# A nanobody interface on the delta subunit of 2-oxoglutarate/2-oxoacid ferredoxin oxidoreductase

The binder covered a surface made mostly of loops, where the target's N-terminal segment lies beside a largely nonpolar, cysteine-containing patch. The target was the ferredoxin-like, 4Fe-4S-binding delta subunit of a bacterial 2-oxoglutarate/2-oxoacid ferredoxin oxidoreductase, and the binder was a 121-residue nanobody. Every structure and binding effect described here was predicted by computation, and none was measured.

Target sequence: MGKPKLKQHHINRDWCKGCGICVEFCPKNVLELDSRDKVTAVRPQDCICCKLCELRCPDLAIEIEIEE

Starting nanobody: EVKLVESGGGLVQPGGSLRLSCAASGRNIYIYYMGWYRQTPGKQRDLVAGIDINGITEYGDSVKGRFTISRDNTKNTVYLQMNSLKPEDTAVYYCAALALDYDTDDWSPYWGQGTQVTVSS

In silico complex, binder last:
């Protein structure tokens, strides 16, 4: 069995309200809020595909796509 | 730490069926993948079936159409329904999981102790 590998984050900036929950719960510090308080993936190479950001976003603004 | 406990193995005649269960236990369990591997003496462990957190399944070629993996997320338990069993299915079946290890902040593999399945007349 192999570890999941990230293909990309899908971020809907219009939906993101800048709550920072995903930033706080990312175990690898992949995410940050930019200057407009919108989430962005600043270290995507460190993502472990745990989906905590996706599952905990109250705005449904972030989703991860895992390579098949 | 995650502990995996298999059950349901045994002796069965060719053409018969068995259902294996594997329950994961531990503190703060977060499991990405659970599955079954099997091993005969002198060979490496081969994939039998697996299921991920999204419900996506995979099967080894020799068991497709005969085995079905399913999962009960409320119990952190995976099941393997094995139908139309053949003598070639005789092996030790190991439960495996890929679970979040909070000490490393990464996925770690965990293995059960194995359960013997013997298909013989």
């Amino acid at each position: 069995m192999g570890k999941p590998k990230l293909k990309q984050h899908h971020i809907n900036r219009d939906w993101c309200k800048g709550c920072g929950i995903c930033v706080e719960f990312c175990p690898k510090n992949v995410l940050e809020l930019d200057s407009r308080d919108k989430v962005t993936a600043v270290r995507p190479q460190d993502c472990i595909c745990c989906k905590l950001c996706e599952l905990r976003c109250p705005d449904l603004a972030i989703e991860i796509e895992i390579e098949e | 730490e995650v502990k995996l406990v298999e059950s349901g193995g045994g002796l069965v005649q060719p053409g018969g069926s068995l259902r294996l269960s594997c329950a994961a236990s531990g503190r703060n369990i977060y499991i990405y993948y659970m599955g079954w591997y099997r091993q005969t003496p002198g060979k490496q462990r081969d994939l039998v079936a697996g299921i991920d957190i999204n419900g996506i399944t995979e099967y080894g070629d020799s068991v497709k159409g005969r085995f079905t993996i399913s999962r009960d997320n409320t119990k952190n338990t995976v099941y393997l329904q094995m139908n139309s069993l053949k003598p070639e299915d005789t092996a030790v079946y190991y439960c495996a999981a890929l679970a979040l290890d909070y000490d490393t902040d990464d996925w770690s593999p965990y293995w059960g102790q194995g359960t013997q399945v013997t298909v013989s007349s």

Numbering runs sequentially along each chain rather than by an antibody scheme. All mutations were in the binder, and each mutant was built on and compared with the running best.

## The target's N-terminus and the adjoining patch

The first mutant combined Y32W in CDR1 with L98D in CDR3. Y32 had rested against target P4, and L98 against target K3. The pair was predicted to impair binding severely. No reliable complex emerged, so contacts could not explain the loss.

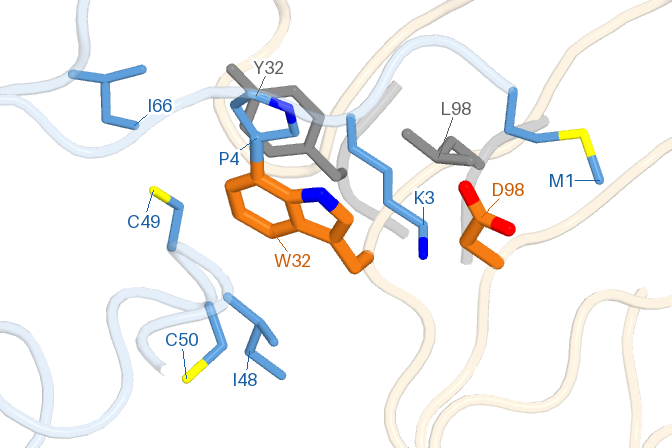
Y32W and L98D, with old side chains in gray, new ones in orange and target residues, including M1, K3 and P4, in blue. In every panel, a dashed line is a polar contact in that particular model; the text follows the consensus of the predictions, so the two can differ.

Y32W was next paired with D105F in CDR3, replacing the tyrosine on target P4 and an aspartate on target P27. This mutant far outperformed the starting design in silico and became the running best, carrying both mutations forward. W32 hydrogen-bonded to the target G2 backbone and lay against target P4 and I66, while F105 covered target P27, I48 and L52. The binder also shifted: its Y30 left target C50 and L52, its L100 and Y102 reached C50, and Y102 took over the hydrogen bond to that residue's backbone. A phenyl ring probably suited the nonpolar patch better than a carboxylate, although neither mutation was tested alone.

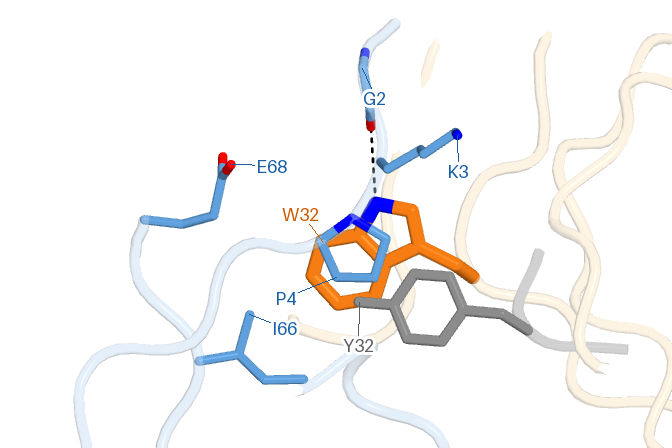
Y32W beside target G2, K3, P4, I66 and E68.

## CDR3 and the surface around target I48 and C50

L100W and Y102R changed two CDR3 residues that touched target C50, with Y102 also bonding to its backbone and contacting target L52. The mutant underperformed badly in silico and had no dependable placement. Crowding by tryptophan or loss of the tyrosine's contacts may have been responsible.

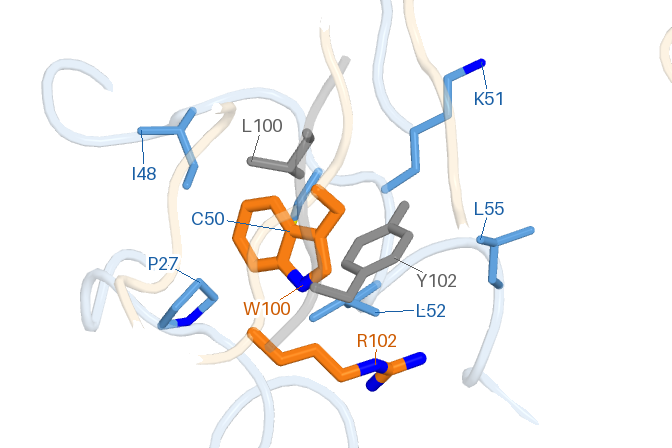
L100W and Y102R near target I48, C50, K51 and L52.

D52T altered a CDR2 residue lying against target M1. Its partner, W107S, removed a CDR3 tryptophan that contacted target K3 and P4 and hydrogen-bonded to the target I48 backbone. Predicted binding was greatly impaired, and the complex could not be modelled with confidence. Serine was probably too small to bridge those two target segments, though D52T may have contributed.

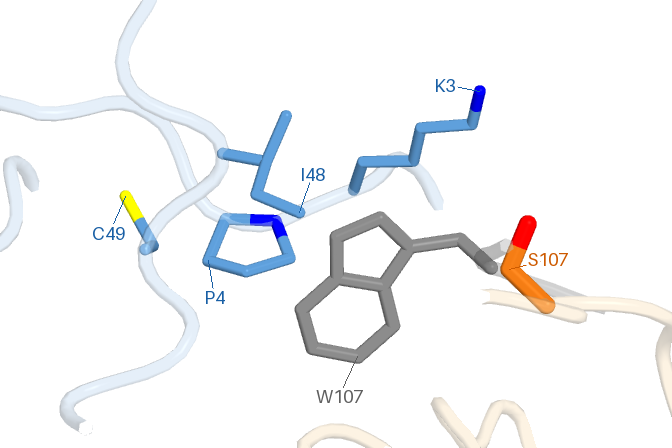
W107S laid onto the running best's pose, with target K3, P4, I48 and C49.

Y33F changed a CDR1 tyrosine on target M1, and F105N replaced the ring on target P27, I48 and L52. The mutant underperformed in silico. F33 still touched M1, whereas N105 retained only P27, suggesting that the cost lay in poorer coverage of the nonpolar patch.

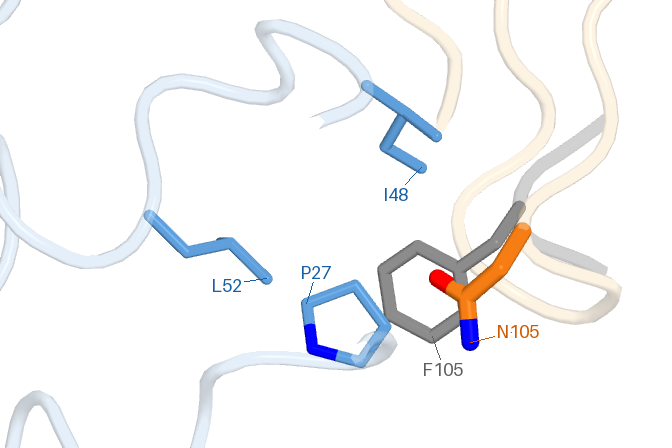
F105N beside target P27, I48 and L52.

F105W enlarged the ring on that same patch, while W107L replaced the indole linking target K3 and P4 to the I48 backbone. Together they were predicted to impair binding sharply. No trustworthy pose was found. Leucine cannot donate the indole's hydrogen bond, which may have mattered, as may the added bulk at binder position 105.

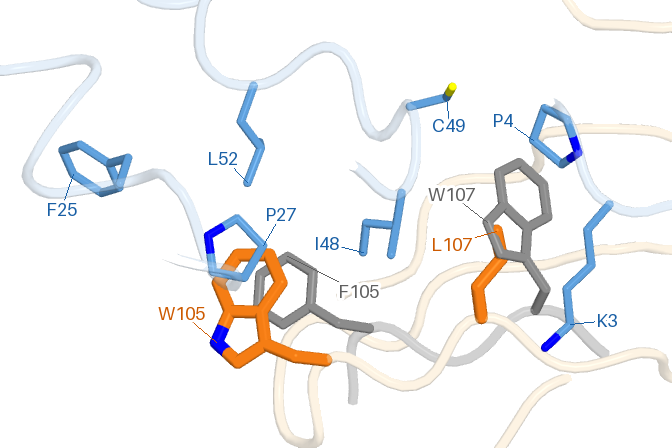
F105W and W107L near target K3, P4, P27, I48 and L52.

D52F and Y102M replaced the aspartate on target M1 and the tyrosine on target C50 and L52. In silico, this mutant underperformed by a wide margin. F52 only grazed target G2, and M102 held no lasting contact. Binder D106 gained a salt bridge to target K3, but binder F105 lost target I48 and L52. The tyrosine may therefore have helped to seat the surrounding loop.

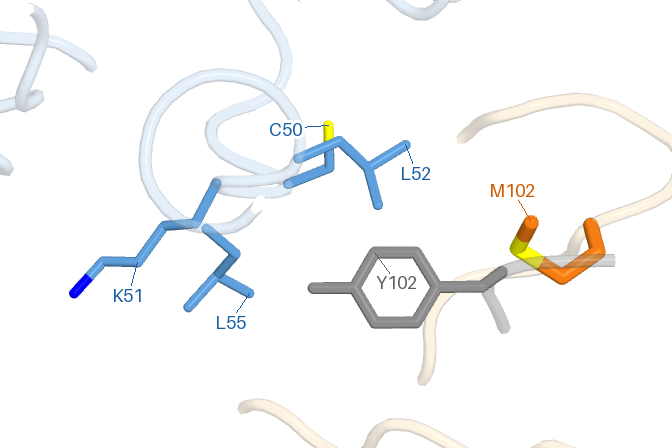
Y102M with target C50, K51, L52 and L55.

I56R changed a CDR2 residue that only brushed target M1 and E68, and L100W enlarged the leucine on target C50. A large impairment of binding was predicted, with no well-defined complex. Both mutants containing W100 had thus fared poorly, consistent with limited room there, although each also introduced an arginine.

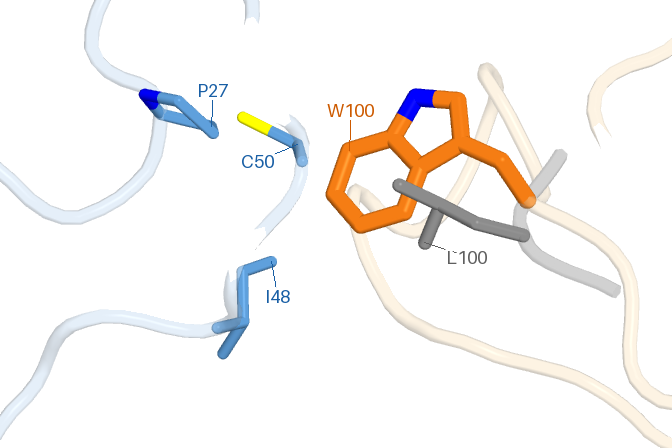
L100W near target P27, I48 and C50.

F105S and W107V removed the ring on target P27, I48 and L52 along with the indole on target K3, P4 and I48. The mutant underperformed heavily in silico and could not be placed reliably. The small replacements presumably left much of this surface uncovered.

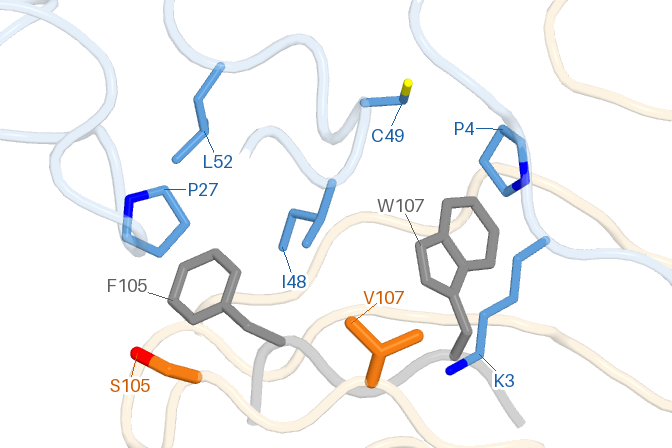
F105S and W107V with target K3, P4, P27, I48 and L52.

## Target M1 and the aromatic residues of CDR3

Y33H replaced the tyrosine on target M1, and Y102F removed the hydroxyl from the tyrosine bonded to the target C50 backbone. The combination was predicted to impair binding. H33 kept M1 and bonded to its backbone, but F102 had no stable contact. Binder Y30 returned to target C50, and binder D106 paired with target K3. Meanwhile, binder W32 lost its bond to target G2, and binder L100 and F105 lost target C50 and I48, respectively. The hydroxyl may have helped hold CDR3 in position.

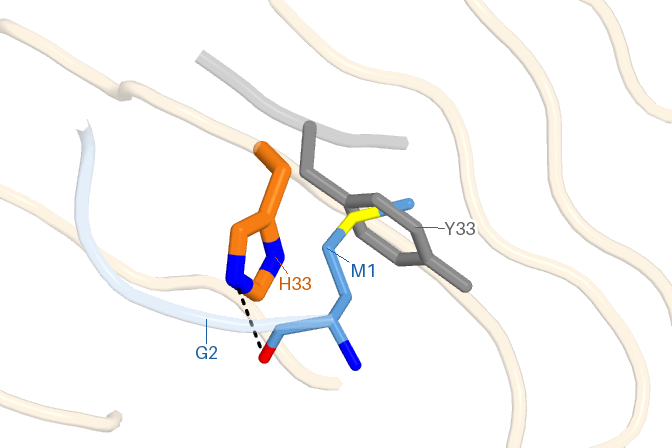
Y33H beside target M1 and G2.

Y33H was then combined with Y102L, again replacing the tyrosines on target M1 and on target C50 and L52. This mutant greatly underperformed the running best in silico. H33 touched M1 without a hydrogen bond, L102 made no persistent contact, and binder W32 lost its bond to target G2. Like methionine and phenylalanine, leucine apparently could not replace the hydrogen-bonding ring at position 102.

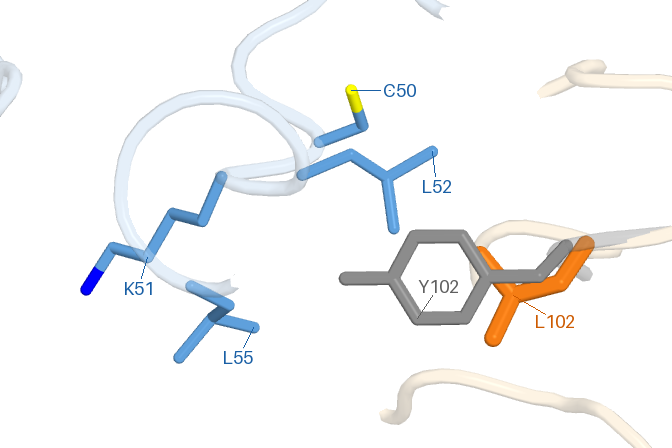
Y102L with target C50, K51, L52 and L55.

D52I changed the aspartate on target M1, while F105D restored the original residue in place of the ring on target P27, I48 and L52. Predicted binding was impaired. The nanobody adopted a different pose, with I52 against target F25 and D105 just reaching target K3. Returning a charge to the nonpolar patch may have disfavored the previous arrangement.

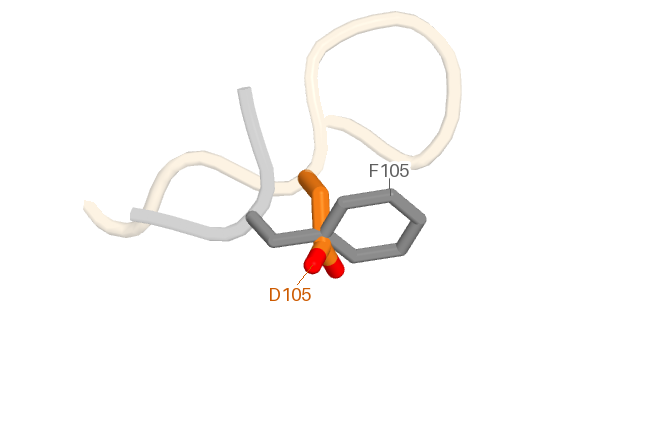
F105D with the old binder laid onto the new pose and no target residue close enough to be drawn.

Y33L and W107E replaced the tyrosine on target M1 and the tryptophan spanning target K3, P4 and I48. Severe underperformance followed in silico, without a credible pose. Although glutamate might attract target K3, it lacks the indole's broad face and hydrogen-bond donor, a plausible source of the loss.

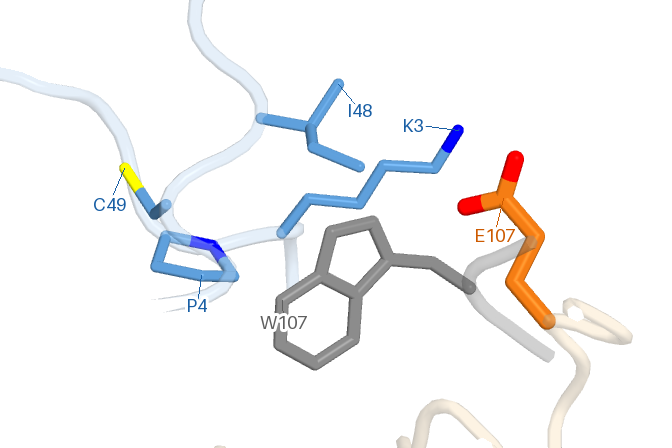
W107E laid onto the running best's pose, near target K3, P4, I48 and C49.

F105V shortened the side chain on target P27, I48 and L52, and W107E again replaced the tryptophan on target K3, P4 and I48. These mutations were predicted to impair binding greatly, and the binder's position was unresolved. Every replacement of W107 had accompanied a large loss, suggesting a central role, although none was made alone.

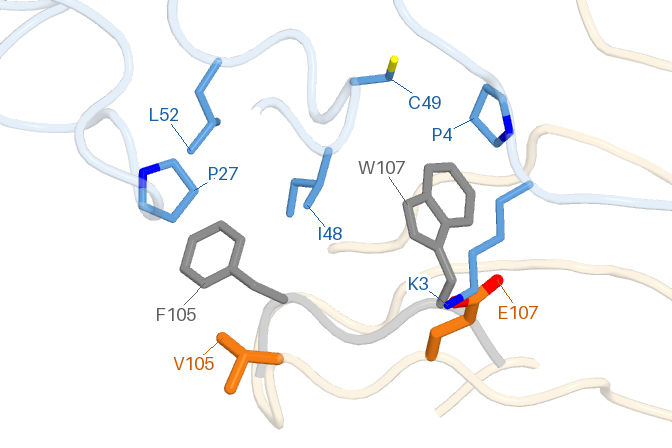
F105V and W107E laid onto the running best's pose, with target K3, P4, P27, I48 and L52.

## The surroundings of target M1 and G2

W32F replaced the indole that bonded to target G2 and touched target P4 and I66, while E58L changed a CDR2 glutamate on target M1. The mutant underperformed substantially in silico and yielded no reliable structure. Phenylalanine's inability to donate a side-chain hydrogen bond was a possible cause, inseparable from any effect of E58L.

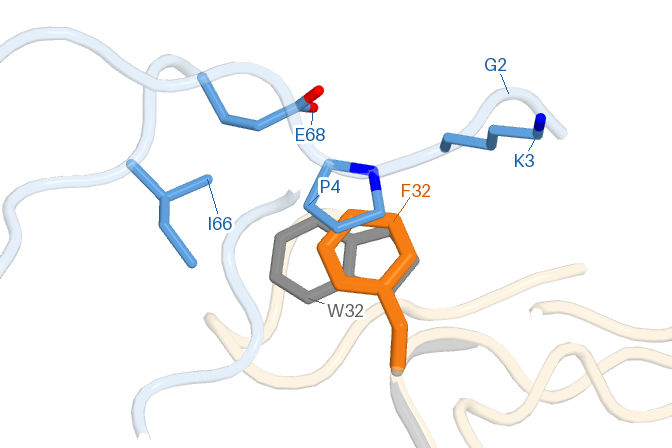
W32F laid onto the running best's pose, near target G2, P4 and I66.

Y33V and L98D replaced the tyrosine on target M1 and the leucine on target G2 and K3. The pair was predicted to improve binding, and both mutations passed into the new running best. V33 kept M1, D98 touched G2 and hydrogen-bonded to its backbone, and binder W32 gained contact with K3. The carboxylate probably offered the backbone a polar partner that leucine could not. L98D had also been in the poorly performing first mutant, so its effect may have depended on V33 or on the shifted pose of the F105-containing design.

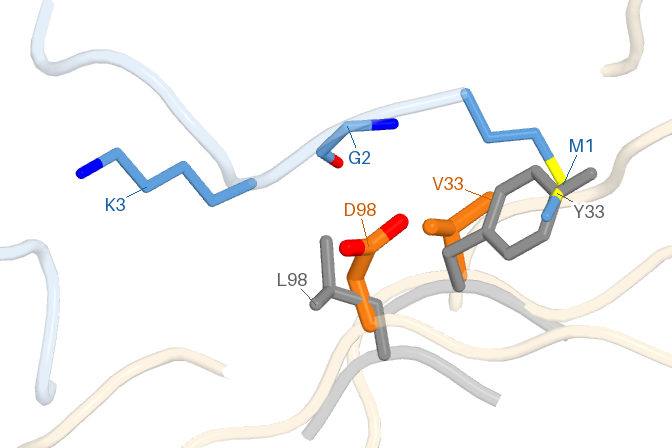
L98D and Y33V beside target M1, G2 and K3.

G35R added a long, charged side chain at a CDR1 position that scarcely reached target M1, and L100Y replaced the leucine on target C50. In silico, the mutant underperformed markedly, with no convincing pose. Either enlargement could have crowded the interface, and crowding at position 100 would agree with the L100W mutants.

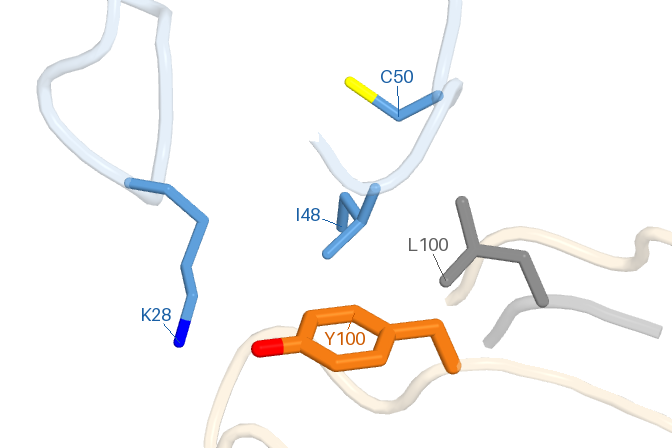
L100Y near target K28, I48 and C50.

## The interface as a whole

The best design carried Y32W, Y33V, L98D and D105F. It far outperformed the starting nanobody in silico, although its interface was predicted with only moderate confidence.

Final nanobody: EVKLVESGGGLVQPGGSLRLSCAASGRNIYIWVMGWYRQTPGKQRDLVAGIDINGITEYGDSVKGRFTISRDNTKNTVYLQMNSLKPEDTAVYYCAADALDYDTFDWSPYWGQGTQVTVSS

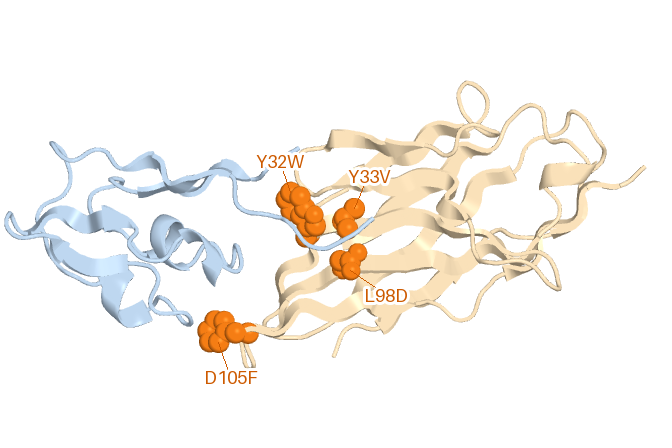
The final complex, with the target in pale blue, the binder in pale orange and the side chains changed by Y32W, Y33V, L98D and D105F as orange spheres.

The predictions favored a binder that combined nonpolar coverage with hydrogen bonds to the target backbone. In CDR3, this meant phenylalanine at 105 over target P27, I48 and L52, and tryptophan at 107 joining target K3 and P4 to the I48 backbone. Target C50 was best served by leucine at 100 and a hydrogen-bonding tyrosine at 102. At the target's N-terminus, binder W32 and D98 bonded to the G2 backbone, while binder V33 and framework residues Y37 and L47 lay against M1, with Y37 also bonding to its backbone. Binder D52 remained near the like-charged target E68, but no mutant that replaced it did better.

Because mutations came in pairs, these preferences remained inferences. The predictions argued against removing the hydrogen-bonding rings at binder positions 32, 102 and 107, placing small or polar side chains at 105, and putting bulky aromatic side chains at 100.